Mutational analysis of a minibinder against a Clostridium YopX domain protein

Target, a YopX protein domain-containing protein from Clostridium (possibly a single domain of it): MISFKTMWEDVSGLITREEIDDIEIIEKYKDGFVVRHSEGNCFVNKNDFIDVWCNILYFKEMPKNQIFNGPRESFKYVYAVMKNLPYIKDNAEVIRLVE

Starting minibinder, 94 residues: LRKLMNEFKRILKKLEKVLVKSYPGKADQYKKLLSAMLELAEEGTPGSAEIVSRVANFLRMVIPKDGSSEIKEAFSFIDQLEKQQEKIVKALNQ

Folding the sequences together gives this model.
Amino acid sequence: MISFKTMWEDVSGLITREEIDDIEIIEKYKDGFVVRHSEGNCFVNKNDFIDVWCNILYFKEMPKNQIFNGPRESFKYVYAVMKNLPYIKDNAEVIRLVE
Amino acid sequence: LRKLMNEFKRILKKLEKVLVKSYPGKADQYKKLLSAMLELAEEGTPGSAEIVSRVANFLRMVIPKDGSSEIKEAFSFIDQLEKQQEKIVKALNQ
Repeated sequence: MISFKTMWEDVSGLITREEIDDIEIIEKYKDGFVVRHSEGNCFVNKNDFIDVWCNILYFKEMPKNQIFNGPRESFKYVYAVMKNLPYIKDNAEVIRLVE
Repeated sequence: LRKLMNEFKRILKKLEKVLVKSYPGKADQYKKLLSAMLELAEEGTPGSAEIVSRVANFLRMVIPKDGSSEIKEAFSFIDQLEKQQEKIVKALNQ
């Protein structure tokens, strides 16, 4: 099983290598990053990833409806990052861990 | 610090046992969530209390509230884990 710590380290790697195309990350910190947004920049942090990670661990997947229409604006930025991880399967309806 | 983290692990193991016994069909999922909580708690950073609280709140949301004394005890263990992480963080900030 991929640990959350390992996943967070892989996220840092994606940002450093500029492998995230769908959002513009303008600053990076140890525990988060800033995404450029026309109405003000958005801070996305480790806690936003934990919430999505818990959903994937418990339900085996997370519905894109929860990501884009859910209570947290940041989930769409988490998704934009996570879909680039080799162990995340992304399709039209959900994201899930590859077994 | 070692003694405080050992107490965290003790409470976490008790919570795991209750959940696995009560809901064996979700045993693997609960074990994975609790393993993630432990991993994050072991960092011991000031932010780890909020992180533990996030996983705790997720557990409170997904554990069926069946009214049994066993499940009420599980929720008590979740509360204890959050309090224990606050002790760990406080001890590190002396």

The site is mostly helical. It offers nonpolar and aromatic side chains (target Phe4, Ile50, Trp53, Cys54, Leu57, Tyr58 and Phe59) alongside a polar patch (target Lys46, Asn47 and Asp51). The starting binder, which serves as the first lead, meets it mainly through helices 2 and 3. All structures and changes in binding described here are computed predictions, and none has been checked by experiment.

Design 1. E43D leaves predicted binding essentially unchanged. Binder Glu43, in helix 2, forms a salt bridge with target Lys46, whereas the shorter Asp only grazes target Lys5. Binder Glu39 also loses a hydrogen bond to the backbone of target Phe4. The bridge appears dispensable, and the starting design remains the lead.

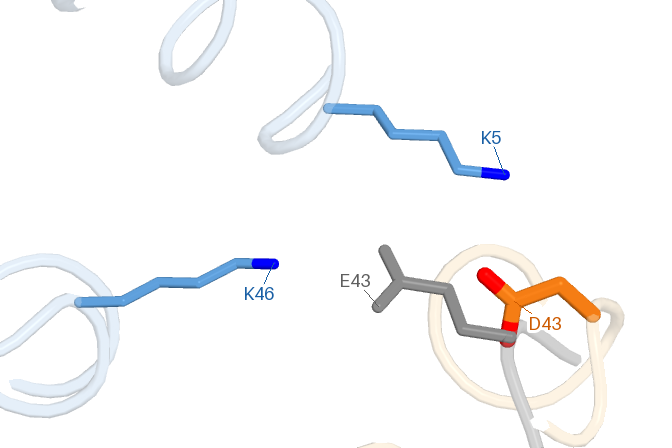
E43D with target Lys5 and Lys46, showing the old side chain in gray, the new one in orange and target residues in blue. Here and below, any dashes link polar atoms that lie close in one sampled model; the text follows the consensus of the predictions, so the two can differ.

Design 2. With I51Q, the modelled interaction gets stronger, and this design becomes the current lead. Both Ile and Gln at this helix 3 position rest against target Lys46 and Ile50, so the contacts alone do not explain the gain. An amide may suit the neighbourhood of a charged lysine better than a hydrocarbon does.

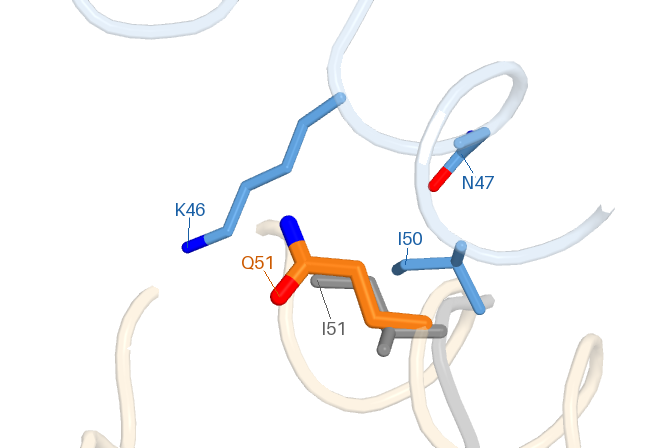
I51Q beside target Lys46, Asn47 and Ile50.

Design 3. K32A has a neutral predicted effect and is not kept. In helix 2, binder Lys32 touches target Met1 and Leu57, while Ala reaches only Leu57. Neither the Met1 contact nor a hydrogen bond from binder Glu39 to target Ser3, which also disappears, seems to contribute much.

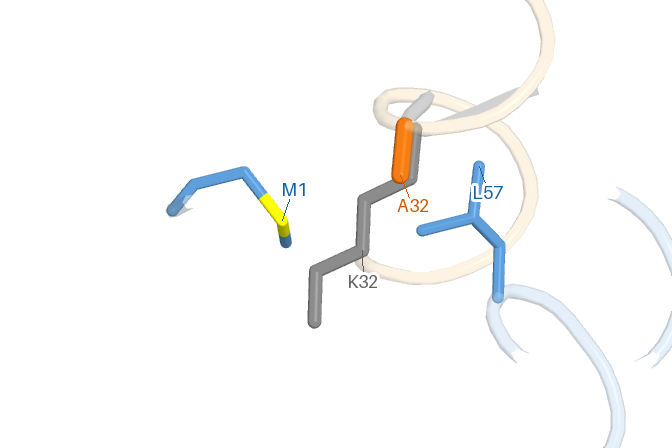
K32A with target Met1 and Leu57.

Design 4. E39D makes no appreciable difference to predicted binding, and the lead stands. Binder Glu39, in helix 2, hydrogen-bonds to target Ser3 and the backbone of Phe4 and Lys5. Asp, one methylene shorter, only brushes these residues. The bonds may be worth little because water can satisfy the same groups.

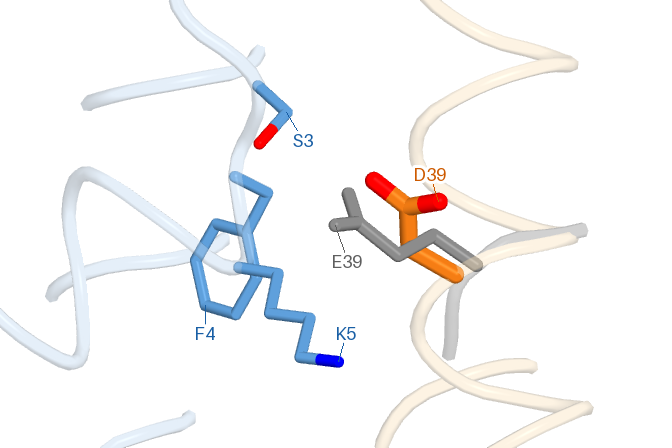
E39D next to target Ser3, Phe4 and Lys5.

Design 5. The predicted effect of F58T is negative, and the mutation is dropped. From helix 3, binder Phe58 lies against target Cys54, Asn55, Tyr58 and Phe59, of which the small Thr retains only Cys54. The hydrogen bond from binder Tyr30 to target Tyr58 goes as well. Reduced coverage of the aromatic patch probably accounts for the loss.

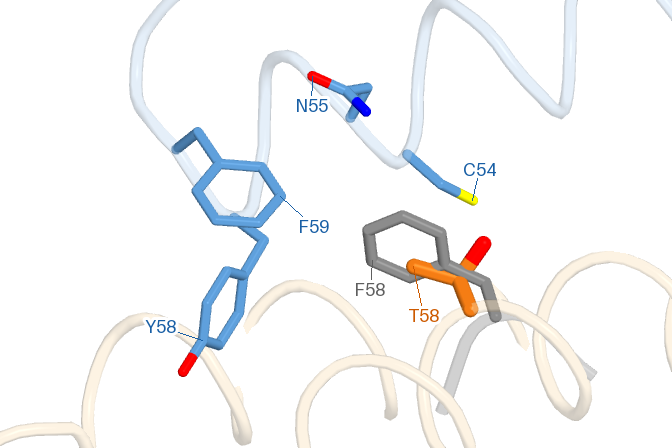
F58T with target Cys54, Asn55, Tyr58 and Phe59.

Design 6. F58L weakens the modelled interaction, so Phe stays. Leu likewise reaches only target Cys54, while binder Lys26 and Tyr30 lose their contact and hydrogen bond, respectively, with target Tyr58. Hydrophobicity alone seems insufficient here, which suggests a need for the breadth of an aromatic ring.

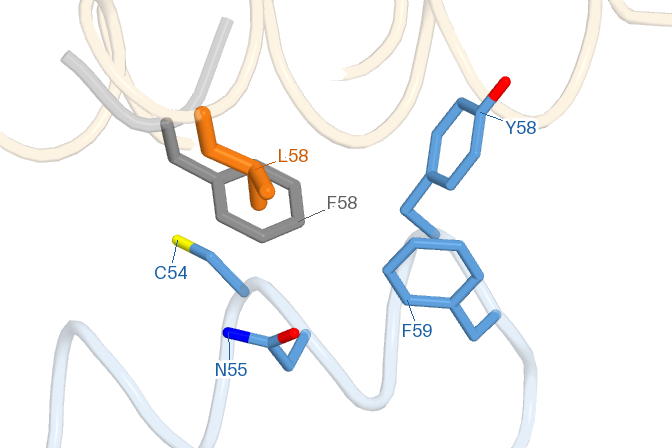
F58L with target Cys54, Asn55, Tyr58 and Phe59.

Design 7. L33A, E39D and V62I together have a strongly negative predicted effect and are discarded. In the lead, binder Leu33 (helix 2) sits against target Cys54, Leu57 and Tyr58, and binder Val62 (helix 3) against target Tyr58 and Phe59. The mutant cannot be placed reliably on the target, so its contacts are unknown. Since E39D alone is neutral, disrupted packing at binder position 33 or 62 is the likelier cause, although neither mutation is isolated.

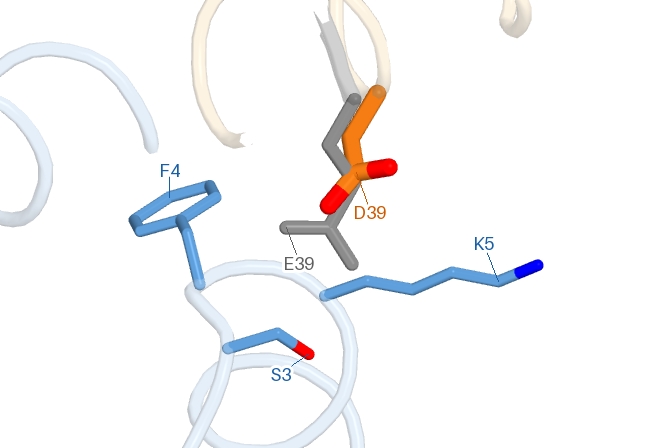
E39D near target Ser3, Phe4 and Lys5.

Design 8. With V62L, the modelled interaction gets weaker, and the lead keeps Val. Leu still contacts target Tyr58 and Phe59, but binder Tyr30 no longer hydrogen-bonds to that tyrosine. The longer side chain may disturb the fit around it.

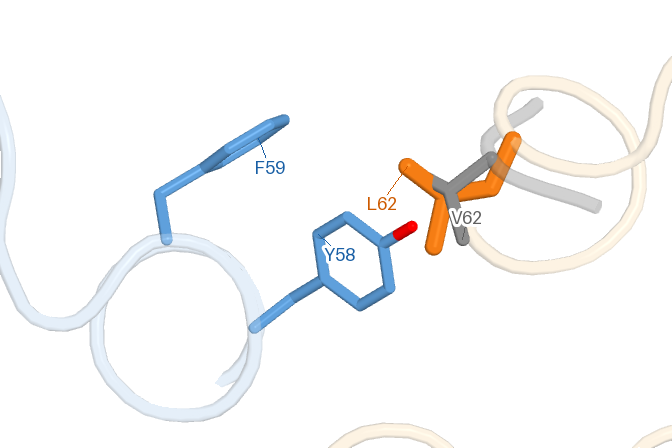
V62L beside target Tyr58 and Phe59.

Design 9. Combining R54M, V55Y and V62A in helix 3 makes the modelled interaction much weaker, and none is retained. Binder Met54 gives up the arginine's salt bridge to target Asp51 and lies against target Asn47 and Ile50. Binder Tyr55 adds target Ile50 to the valine's contact with Cys54. Binder Ala62 loses target Phe59 but gains a backbone hydrogen bond with target Tyr58. Binder Leu40 also parts from target Phe4 and Ile50, possibly through crowding by the new tyrosine, but the individual effects cannot be separated.

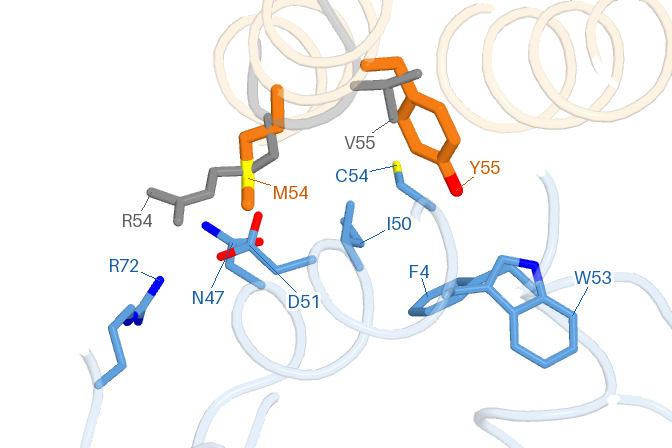
R54M and V55Y among target residues including Asn47, Ile50, Asp51 and Cys54.

Design 10. K26R leaves predicted binding about level and is not adopted. Both side chains at this binder loop position lean on target Tyr58, and Arg adds a hydrogen bond to its backbone. The cost of ordering a flexible side chain may offset that bond.

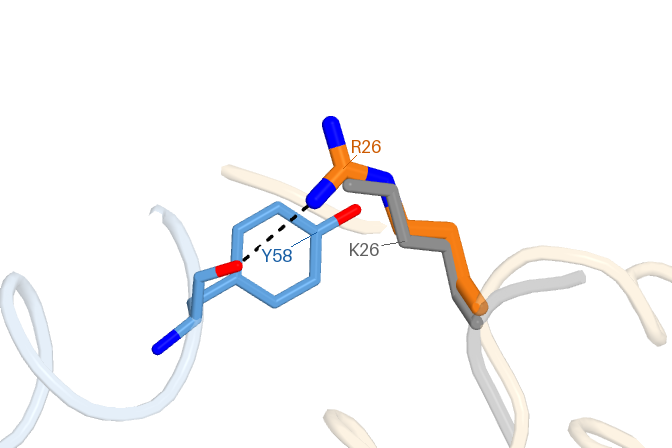
K26R with target Tyr58.

Design 11. A36V has a positive predicted effect and joins I51Q in the current lead. Binder Ala36, in helix 2, scarcely reaches target Leu57, whereas Val settles against target Phe4. The added nonpolar contact plausibly outweighs the contacts that binder Glu39 loses with target Ser3 and Lys5.

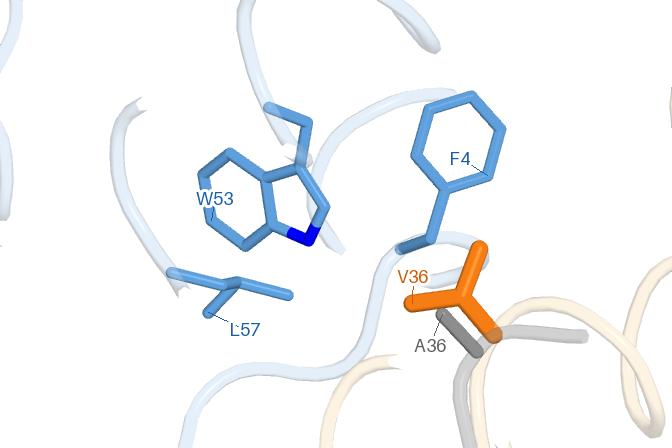
A36V with target Phe4, Trp53 and Leu57.

Design 12. K32A, E50T and R54H together strengthen the modelled interaction, and all three enter the lead. Binder Ala32 keeps target Leu57 and loses Met1. In helix 3, binder Thr50 hardly touches target Asn47, to which Glu was hydrogen-bonded. Binder His54 contacts target Asn47 and Asp51, replacing the salt bridge to Asp51 with a hydrogen bond and removing the arginine's positive charge from near target Arg72. Relief of that repulsion is a plausible benefit, but no single mutation can be credited.

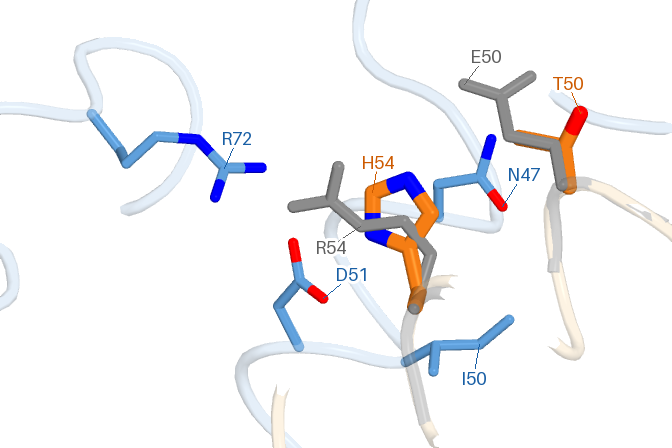
R54H and E50T with target Asn47, Ile50, Asp51 and Arg72.

Design 13. For V36L, E43L and Q51L, the predicted effect is negative, and the lead is unchanged. Binder Leu36 extends beyond target Phe4 to Ile50, Trp53 and Leu57. However, binder Leu43 loses the salt bridge to target Lys46 and finds no stable partner, while binder Leu51 contacts target Lys46 and Asn47 instead of Lys46 and Ile50. Placing two hydrocarbons by the polar patch may cost more than the extra packing returns.

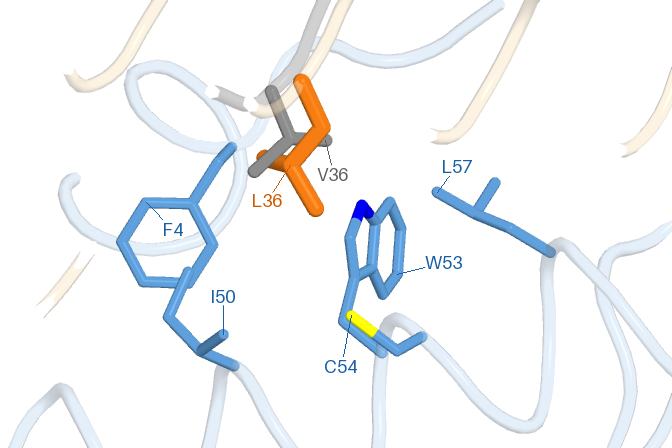
V36L with target Phe4, Ile50, Trp53, Cys54 and Leu57.

Design 14. Q29F, H54L and F58E give a far weaker modelled interaction and are set aside. In helix 2, binder Phe29 adds target Lys60 to the glutamine's contact with Tyr58. Binder Leu54 trades the hydrogen bond with target Asp51 for contact with Ile50. Binder Glu58 only skims target Cys54, Asn55 and Phe59 and misses Tyr58. Losing the ring probably contributes, as in designs 5 and 6, though the other mutations may share responsibility.

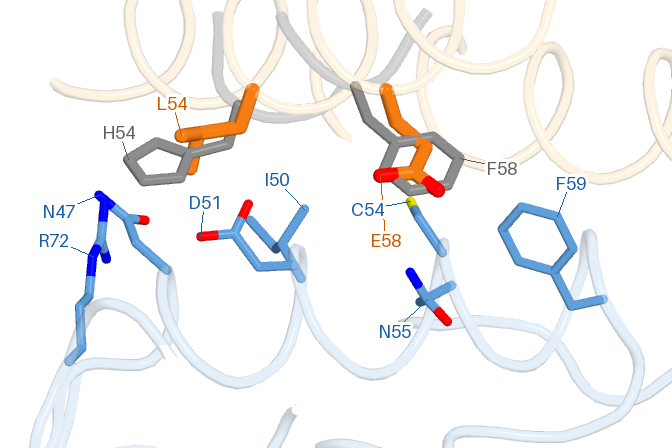
H54L and F58E among target residues including Asn47, Asp51, Cys54 and Phe59.

Design 15. With Q29S, V36F and Q51D, predicted binding stays about the same, and the lead holds. Binder Ser29 gains a hydrogen bond to the backbone of target Tyr58, and binder Phe36 spreads from target Phe4 across Ile50, Trp53, Cys54 and Leu57. The binder's new Asp51 forms a salt bridge with target Lys46 and a hydrogen bond with Asn47. Binder Leu40, meanwhile, loses target Phe4. The contacts do not clearly explain why so many additions bring no net gain.

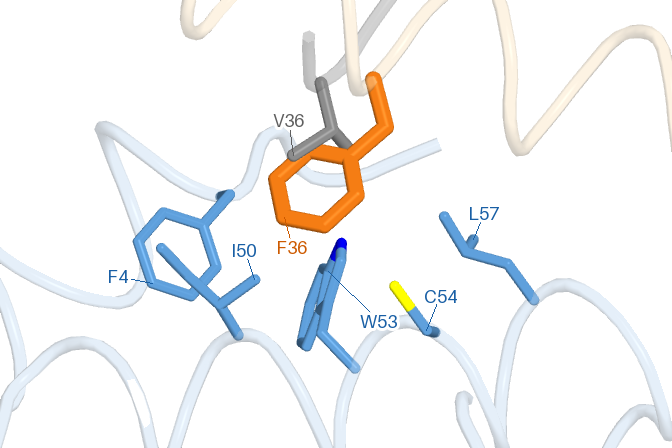
V36F with target Phe4, Ile50, Trp53, Cys54 and Leu57.

Design 16. A32K, a return to the starting residue, has a neutral predicted effect, so Ala remains. Lys regains target Met1 while keeping Leu57. This agrees with design 3 and suggests that the gain in design 12 comes from E50T, R54H or both.

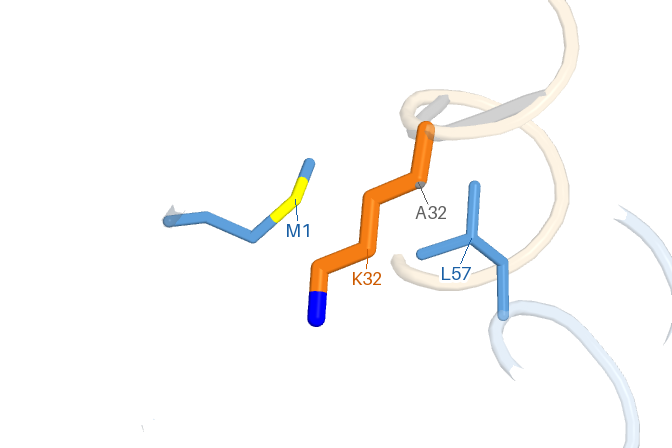
A32K with target Met1 and Leu57.

The best design overall is design 12, which carries K32A, A36V, E50T, I51Q and R54H. Its predicted binding is far stronger than that of the starting design, and its interface is modelled with confidence.

Final sequence: LRKLMNEFKRILKKLEKVLVKSYPGKADQYKALLSVMLELAEEGTPGSATQVSHVANFLRMVIPKDGSSEIKEAFSFIDQLEKQQEKIVKALNQ

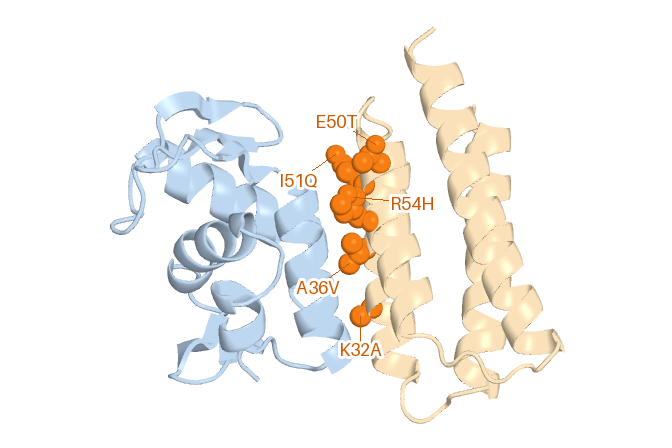
The final complex, with the target in pale blue, the binder in pale orange and side chains that differ from the start as orange spheres.

The predictions favor a closely fitted nonpolar core over target Cys54, Leu57, Tyr58 and Phe59. On the binder, this means an aromatic Phe58 and a compact Val62, with Leu33 and Val55 supported less directly by combined mutations. Binder Tyr30 should probably keep its hydrogen bond to target Tyr58, which vanishes with every single mutation that weakens predicted binding. Val at binder position 36 usefully reaches target Phe4, while larger residues, tried only in combination, show no further advantage.

By target Lys46, Asn47 and Asp51, the predictions favor polar, largely uncharged binder residues: Gln51, and His54 together with Thr50. Binder positions 26, 32, 39 and 43 tolerate the single mutations tried. The changes to avoid are a smaller or charged residue at binder position 58, Leu at 62 and, more tentatively, a truncated side chain at 33, a bulky one at 55 or hydrophobic ones facing the polar patch.